A lysine on a helix of the target, a bacterial DUF2853 family protein, sits at the heart of this site, within reach of all three binding loops (CDRs) of a 119-residue nanobody.

Target: MADWAADVKKYAPDADDTVIAGIVKHCGIALQSADSSLVSFSDPAELARVRESFLKKKLGLTEDDASLDAAISSVGAKLAGTSRRNRVTVYYLLADHFGKLSLFG

Starting nanobody: QVKLQESGGGLVQPGESLTLSCAVSVRLDRFSMLGWYRQAPGKQREMVASILIVGHRRYLDSVKGRFTVSRDNTKNTVKLQMNSLKPEDTAIYYCNADPQDYYIDEDYWGQGTQVTVSS

The two are predicted to dock like this:
Amino acid sequence: MADWAADVKKYAPDADDTVIAGIVKHCGIALQSADSSLVSFSDPAELARVRESFLKKKLGLTEDDASLDAAISSVGAKLAGTSRRNRVTVYYLLADHFGKLSLFG
Amino acid sequence: QVKLQESGGGLVQPGESLTLSCAVSVRLDRFSMLGWYRQAPGKQREMVASILIVGHRRYLDSVKGRFTVSRDNTKNTVKLQMNSLKPEDTAIYYCNADPQDYYIDEDYWGQGTQVTVSS
């Protein structure tokens, strides 16, 4: 069993376990597969899905695409020390960046 | 194959209520978000109400306090209770189900149900 919370806390040591659990529930079945539990920052189509589906649709963000893409790039830079970027951690850091963690807690 | 079917639309007078229902052909827990959009003639489709799998509800500002979105996971239905209807609520209302963000599949949409609020 993957320890999603431990990875989140490497980058956000004060992360609330209830919020992390909400993000895990949000990701759902995607976490049962190695590929879908990761976010590929080299795949433009995947980053566009993160922007359009997670940021715009699920978080309700109305910022322009350039601002949203910059936030995705910033999270990618924080995770540059590893090739395996957990979807839970990426989503946590994005929700934190935009002040939307309470949606999941 | 996922199918969404709306019902409950119709013609009403201002101040009246309608309940829209959306029957979903699969379990609701396959979706990270469920909700309702609307489109009036000559306008862009807009989100009216949504409910995340974690339970958080969000509403278009102009309908807050008047509309309530809910889901019944045992009957695989999503409902929109619309109270205090106004002529500007006139639109085709669409049920929407959004899979987990990773999957390539597009959102699922119903065919729409017309809501008309006369003056």

The structures and binding outcomes here are all predictions, with no affinity measurements behind them.

Residues are numbered sequentially along each chain, not by an antibody scheme, so that lysine is target K58. Each round makes substitutions in the current lead, initially the starting nanobody, and they carry forward only if computed binding improves.

## Round 1

Problem: What does R58N+Y103F do in CDR2 and CDR3?

Solution: Computed binding goes down. Nanobody R58 hydrogen-bonds to the backbone of target K57 and K58, while the shorter asparagine only grazes K58. The new phenylalanine keeps contact with target I29 and adds A30, so the lost hydrogen bonds are the likelier cost.

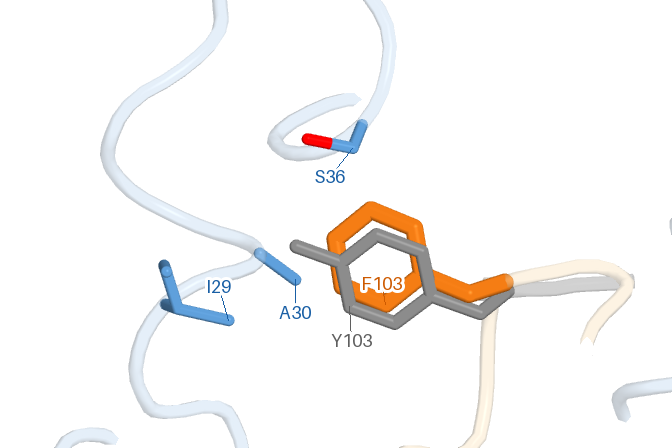
Y103F near target I29, A30 and S36, with the old side chain gray, the new one orange and target residues blue. Here and below, any dashes link polar atoms that lie close in one sampled model; a bond that most other predictions lack is treated as absent in the text.

## Round 2

Problem: How does S32N+Y102E fare across CDR1 and CDR3?

Solution: The calculation strongly disfavors it and finds no reliable pose. In the current lead, nanobody S32 hydrogen-bonds to target K58, and nanobody Y102 rests against target S36 and R87. Glutamate could in principle pair with that arginine, but lacks the ring's broad surface.

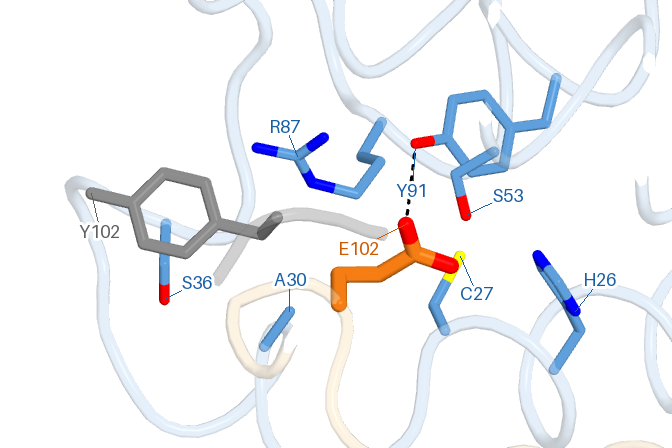
Y102E with target S36, R87 and Y91.

## Round 3

Problem: What comes of I53L+Y102M, in CDR2 and CDR3?

Solution: This variant is expected to be a weaker binder. Leucine lies against target K25 just as isoleucine does. Methionine, however, trades the tyrosine's contacts with target S36 and R87 for A30, suggesting that a flexible chain stands in poorly for the ring.

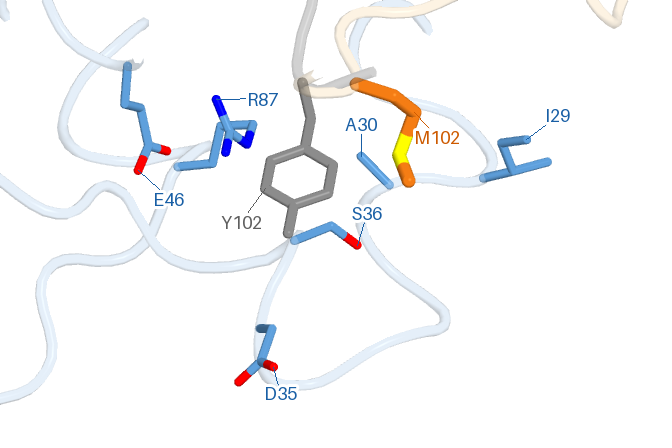
Y102M with target A30, S36 and R87.

## Round 4

Problem: What happens with N96T+I104L, both in CDR3?

Solution: Computed binding is essentially unchanged, and the current lead stays. Threonine loses the asparagine's faint contact with target K57, while leucine brushes target R49 where isoleucine has no lasting partner. Both positions appear peripheral in this design.

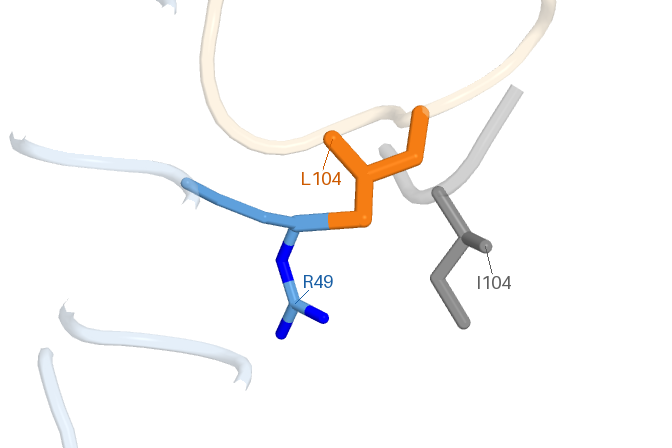
I104L beside target R49.

## Round 5

Problem: How does L52D+Y103F affect CDR2 and CDR3?

Solution: It is predicted to diminish binding sharply, and no dependable complex emerges. Nanobody L52 normally lies against target K58, and nanobody Y103 against target I29. Aspartate complements lysine's charge, but this spot may need a nonpolar partner for its hydrocarbon stem.

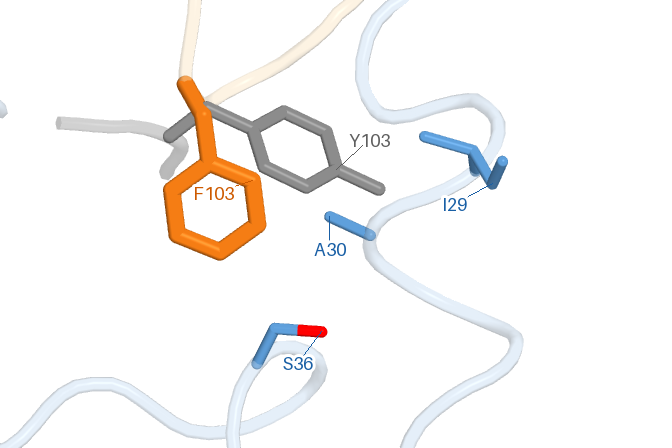
Y103F with target I29, A30 and S36.

## Round 6

Problem: What follows from R58D+D98F, in CDR2 and CDR3?

Solution: Computed binding falls steeply, leaving the pose uncertain. Nanobody D98 forms salt bridges with target K57 and K58, while nanobody R58 binds their backbone. Phenylalanine has no charge and aspartate cannot donate arginine's hydrogen bonds, so both holds are probably lost.

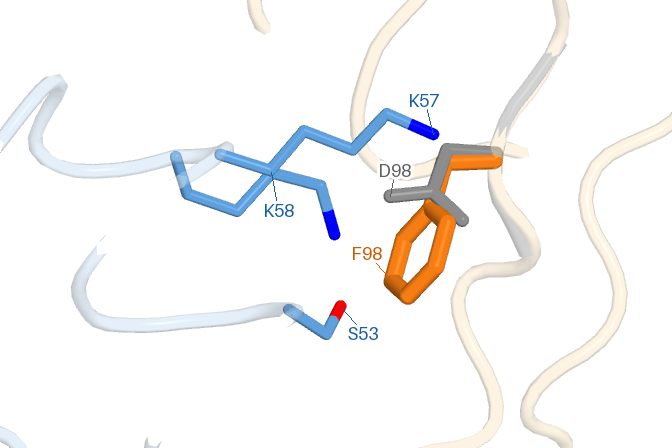
D98F laid onto the earlier design's pose, with target S53, K57 and K58.

## Round 7

Problem: What is the effect of L52F+I104V, in CDR2 and CDR3?

Solution: A much weaker binder is expected. Phenylalanine still meets target K58, and valine, like isoleucine, has no steady partner. Nanobody S32 even gains contact with target H26, and nanobody Q100 a hydrogen bond to the target K25 backbone. These contacts do not explain the drop.

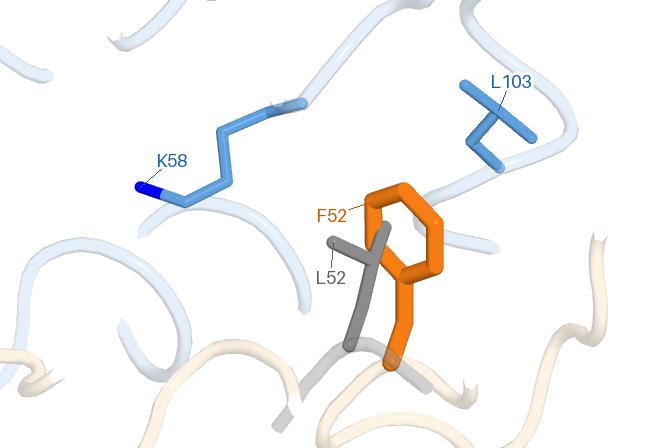
L52F with target K58 and L103.

## Round 8

Problem: How does M33F+R58L play out in CDR1 and CDR2?

Solution: It is heavily disfavored by the calculation, which cannot place the nanobody with confidence. Nanobody M33 lies against target K57 and K58, a role another nonpolar residue might fill. Leucine's side chain, though, cannot reproduce arginine's hydrogen bonds to their backbone.

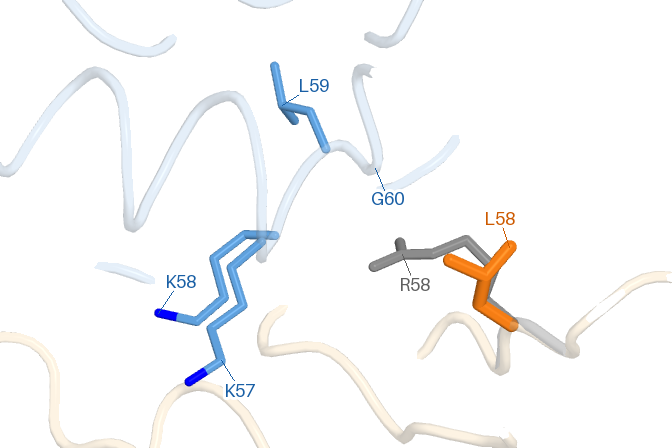
R58L laid onto the earlier design's pose, with target K57 to G60.

## Round 9

Problem: What does I53Y+R58K do within CDR2?

Solution: Computed binding drops a long way, with no trustworthy pose. Lysine keeps the charge but lacks arginine's forked hydrogen-bonding tip, and tyrosine adds bulk where isoleucine meets target K25. Either could be responsible.

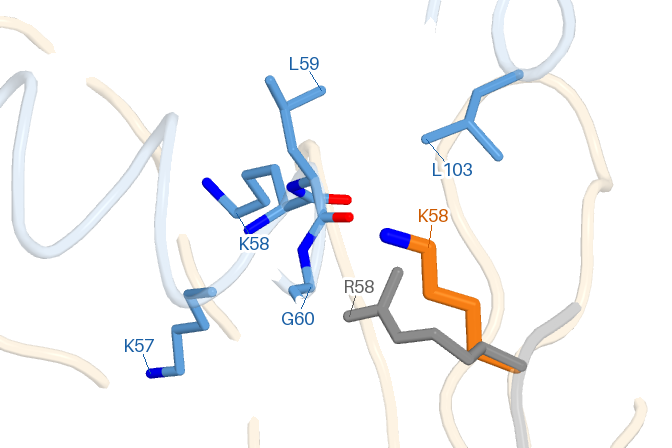
R58K laid onto the earlier design's pose, with target K57 to G60.

## Round 10

Problem: Where does S32G+P99L, in CDR1 and CDR3, take the design?

Solution: The pair is predicted to diminish binding greatly, and the docking is unresolved. Glycine removes the hydroxyl that bonds to target K58. Nanobody P99 hardly reaches that lysine, but its rigid ring may help shape CDR3.

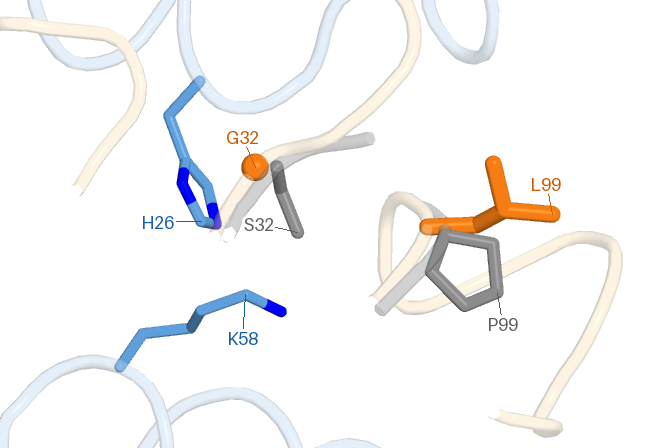
S32G+P99L with target H26 and K58.

## Round 11

Problem: What results from P99R+D101A in CDR3?

Solution: The calculation strongly disfavors it and yields no credible complex. Nanobody D101 hydrogen-bonds to target H26, S53 and Y91, sits against F54 and forms a salt bridge with K58. Alanine cannot supply that polar network, and the added arginine may be repelled by target lysines.

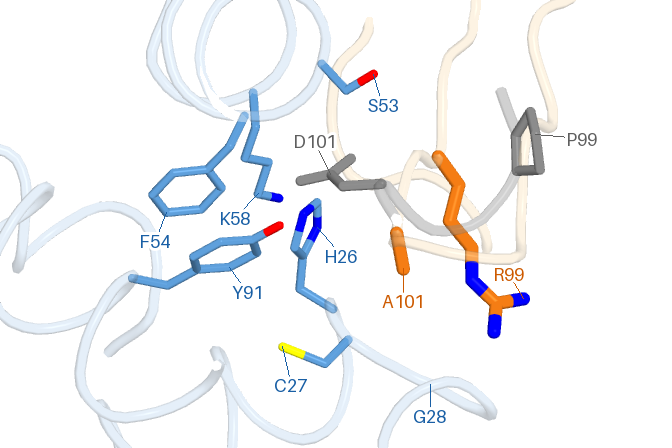
P99R+D101A with target H26, S53, F54, K58 and Y91.

## Round 12

Problem: How does M33F+Y103P fare in CDR1 and CDR3?

Solution: Computed binding goes up, making this the current lead. Like methionine, phenylalanine covers target K57 and K58, its flat face plausibly suiting their stems. Proline gives up contact with target I29 but may stiffen the loop. Elsewhere, nanobody R58 reaches target G60, nanobody N96 hydrogen-bonds to target K57, and nanobody V54 leaves target K25. Neither substitution can be credited alone.

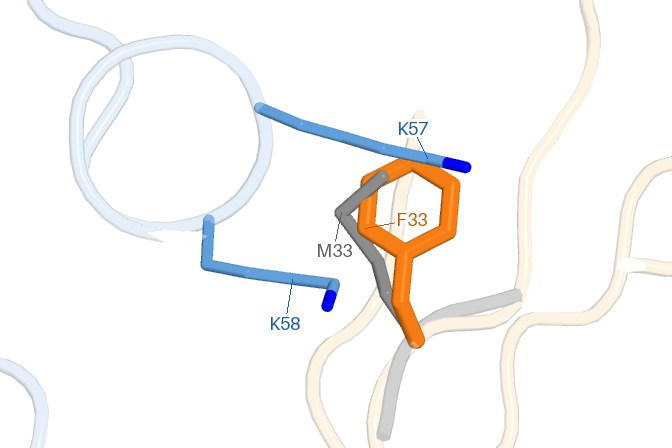
M33F with target K57 and K58.

## Round 13

Problem: What does N96E+D101A do in CDR3?

Solution: It is expected to be a weaker binder. Glutamate turns the hydrogen bond with target K57 into a salt bridge, but alanine merely skims target A30. The new charge pair apparently cannot repay the loss of aspartate's bonds to target H26, S53, K58 and Y91.

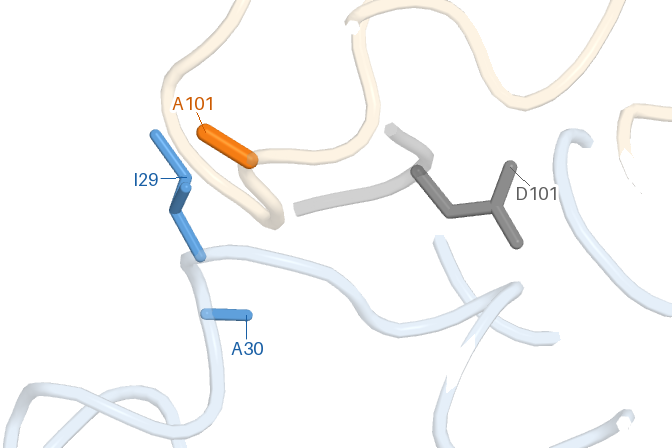
D101A near target I29 and A30, with the old binder laid onto the new pose.

## Round 14

Problem: What comes of F33I+H56F, in CDR1 and CDR2?

Solution: Computed binding plunges, and no pose is convincing. Branched isoleucine may cover target K57 and K58 less well than a ring, while phenylalanine removes histidine's polar nitrogens beside target L103. Their effects cannot be separated.

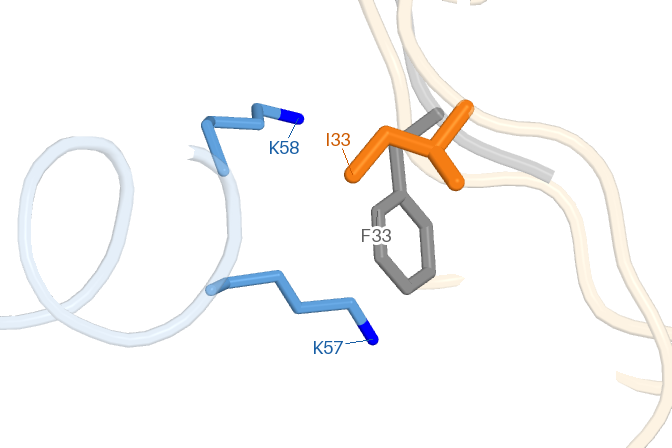
F33I with target K57 and K58.

## Round 15

Problem: How does S32N+I53V affect CDR1 and CDR2?

Solution: It is predicted to boost binding greatly and becomes the current lead. Serine by now just rests against target H26, whereas asparagine's amide also hydrogen-bonds to that residue's side chain and backbone and to target K58. Valine keeps isoleucine's contact with target K25, which nanobody V54 regains. The new bonds are a plausible cause, though S32N also appears in the disfavored round 2, so its partner substitution or background evidently matters.

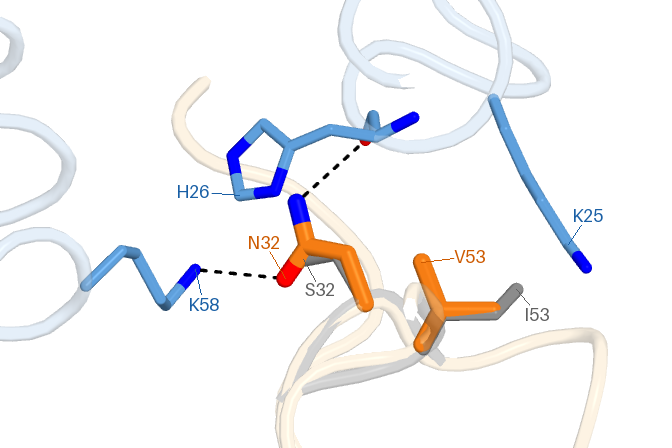
S32N+I53V with target K25, H26 and K58.

## Round 16

Problem: What happens with D98N+Y102W in CDR3?

Solution: A far weaker binder is expected, with no settled pose. Asparagine resembles aspartate in shape but cannot form its salt bridges to target K57 and K58. Tryptophan may also be too bulky where tyrosine meets target R87.

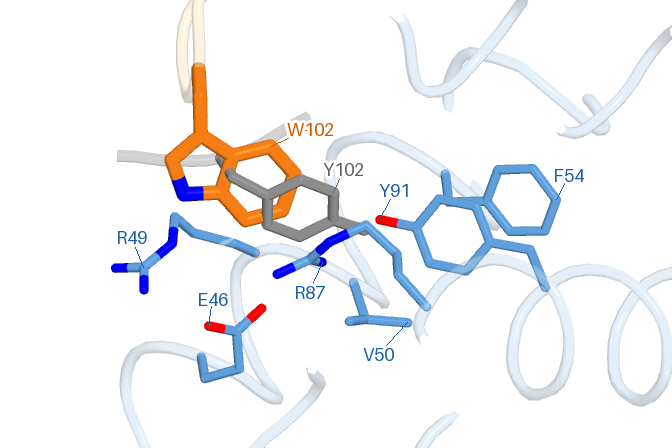
Y102W with target R49, F54, R87 and Y91.

## Round 17

Problem: What about D98L+Y102L at the same CDR3 positions?

Solution: Computed binding goes down sharply, and the placement is again unreliable. One leucine removes the negative charge facing target K57 and K58, and the other removes the ring beside target R87. Nonpolar surface alone seems insufficient for this pair.

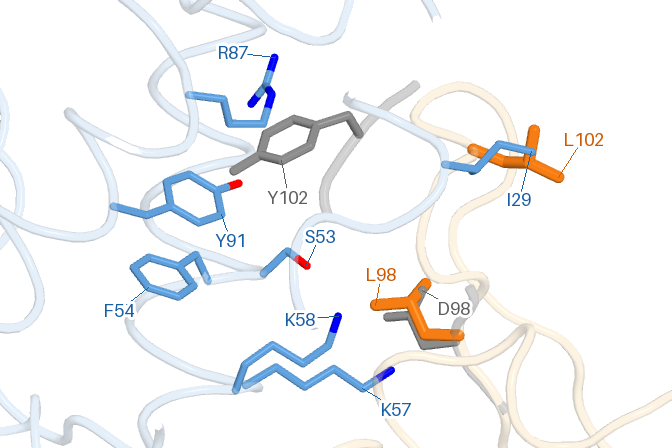
D98L+Y102L laid onto the earlier design's pose, with target K57, K58 and R87.

## Round 18

Problem: How does V53I+R58N play out in CDR2?

Solution: It is strongly disfavored by the calculation, with no clear binding mode. Isoleucine restores the original residue beside target K25, undoing part of round 15. Asparagine is probably too short to replace arginine along the backbone of target K57 and K58 or against G60.

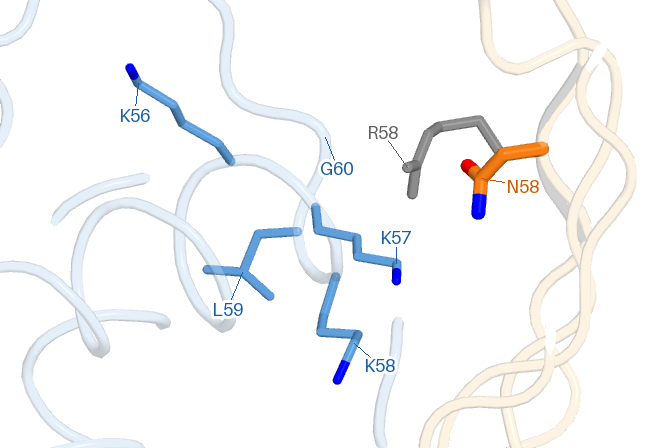
R58N laid onto the earlier design's pose, with target K56 to G60.

## Round 19

Problem: What does F33L+V54T do in CDR1 and CDR2?

Solution: It is predicted to diminish binding. Leucine still contacts target K57 and K58. Threonine keeps target G22 and F104 and hydrogen-bonds to the L103 backbone, but loses K25. Nanobody N32 and L52 gain packing against target K58 and L103 respectively, while nanobody N96 loses its bond to target K57. The losses seem to outweigh the gains.

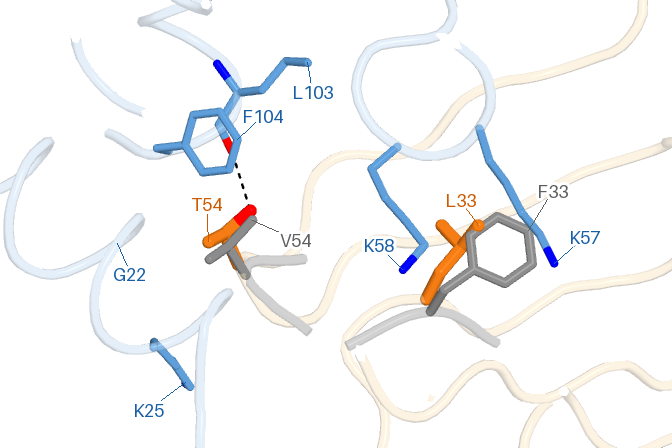
F33L+V54T with target G22, K25, K57, K58, L103 and F104.

## What the target wants

The best design is the lead from round 15, carrying S32N+M33F+I53V+Y103P. It is expected to be a much stronger binder than the start, and its interface is predicted with confidence.

Final nanobody: QVKLQESGGGLVQPGESLTLSCAVSVRLDRFNFLGWYRQAPGKQREMVASILVVGHRRYLDSVKGRFTVSRDNTKNTVKLQMNSLKPEDTAIYYCNADPQDYPIDEDYWGQGTQVTVSS

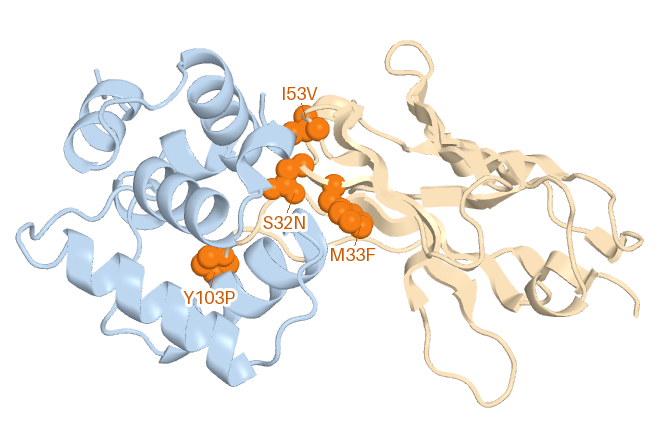
The final complex, with the target pale blue, the nanobody pale orange and side chains that differ from the start as orange spheres.

The predictions favor surrounding target K57 and K58 with complementary chemistry. Nanobody D98, D101 and D107 supply negative charge, F33 and L52 provide nonpolar packing, R58 binds the backbone, and N96 hydrogen-bonds to K57. Nanobody N32 and D101 also link this patch to target H26, with D101 extending the network to target S53 and Y91.

Around that core, the calculation favors small nonpolar valines at nanobody positions 53 and 54, facing target K25 and, for the latter, G22 and F104. It also keeps nanobody H56 beside target L103 and nanobody Y102 beside target R87. Nanobody position 103 needs no steady target contact and accepts proline.

The predictions argue against neutralizing nanobody D98 or D101, replacing R58 even with lysine, changing L52 or Y102, or swapping F33 for a branched side chain. Because substitutions always come in pairs, these preferences are inferred, and they are best supported where several different pairs agree.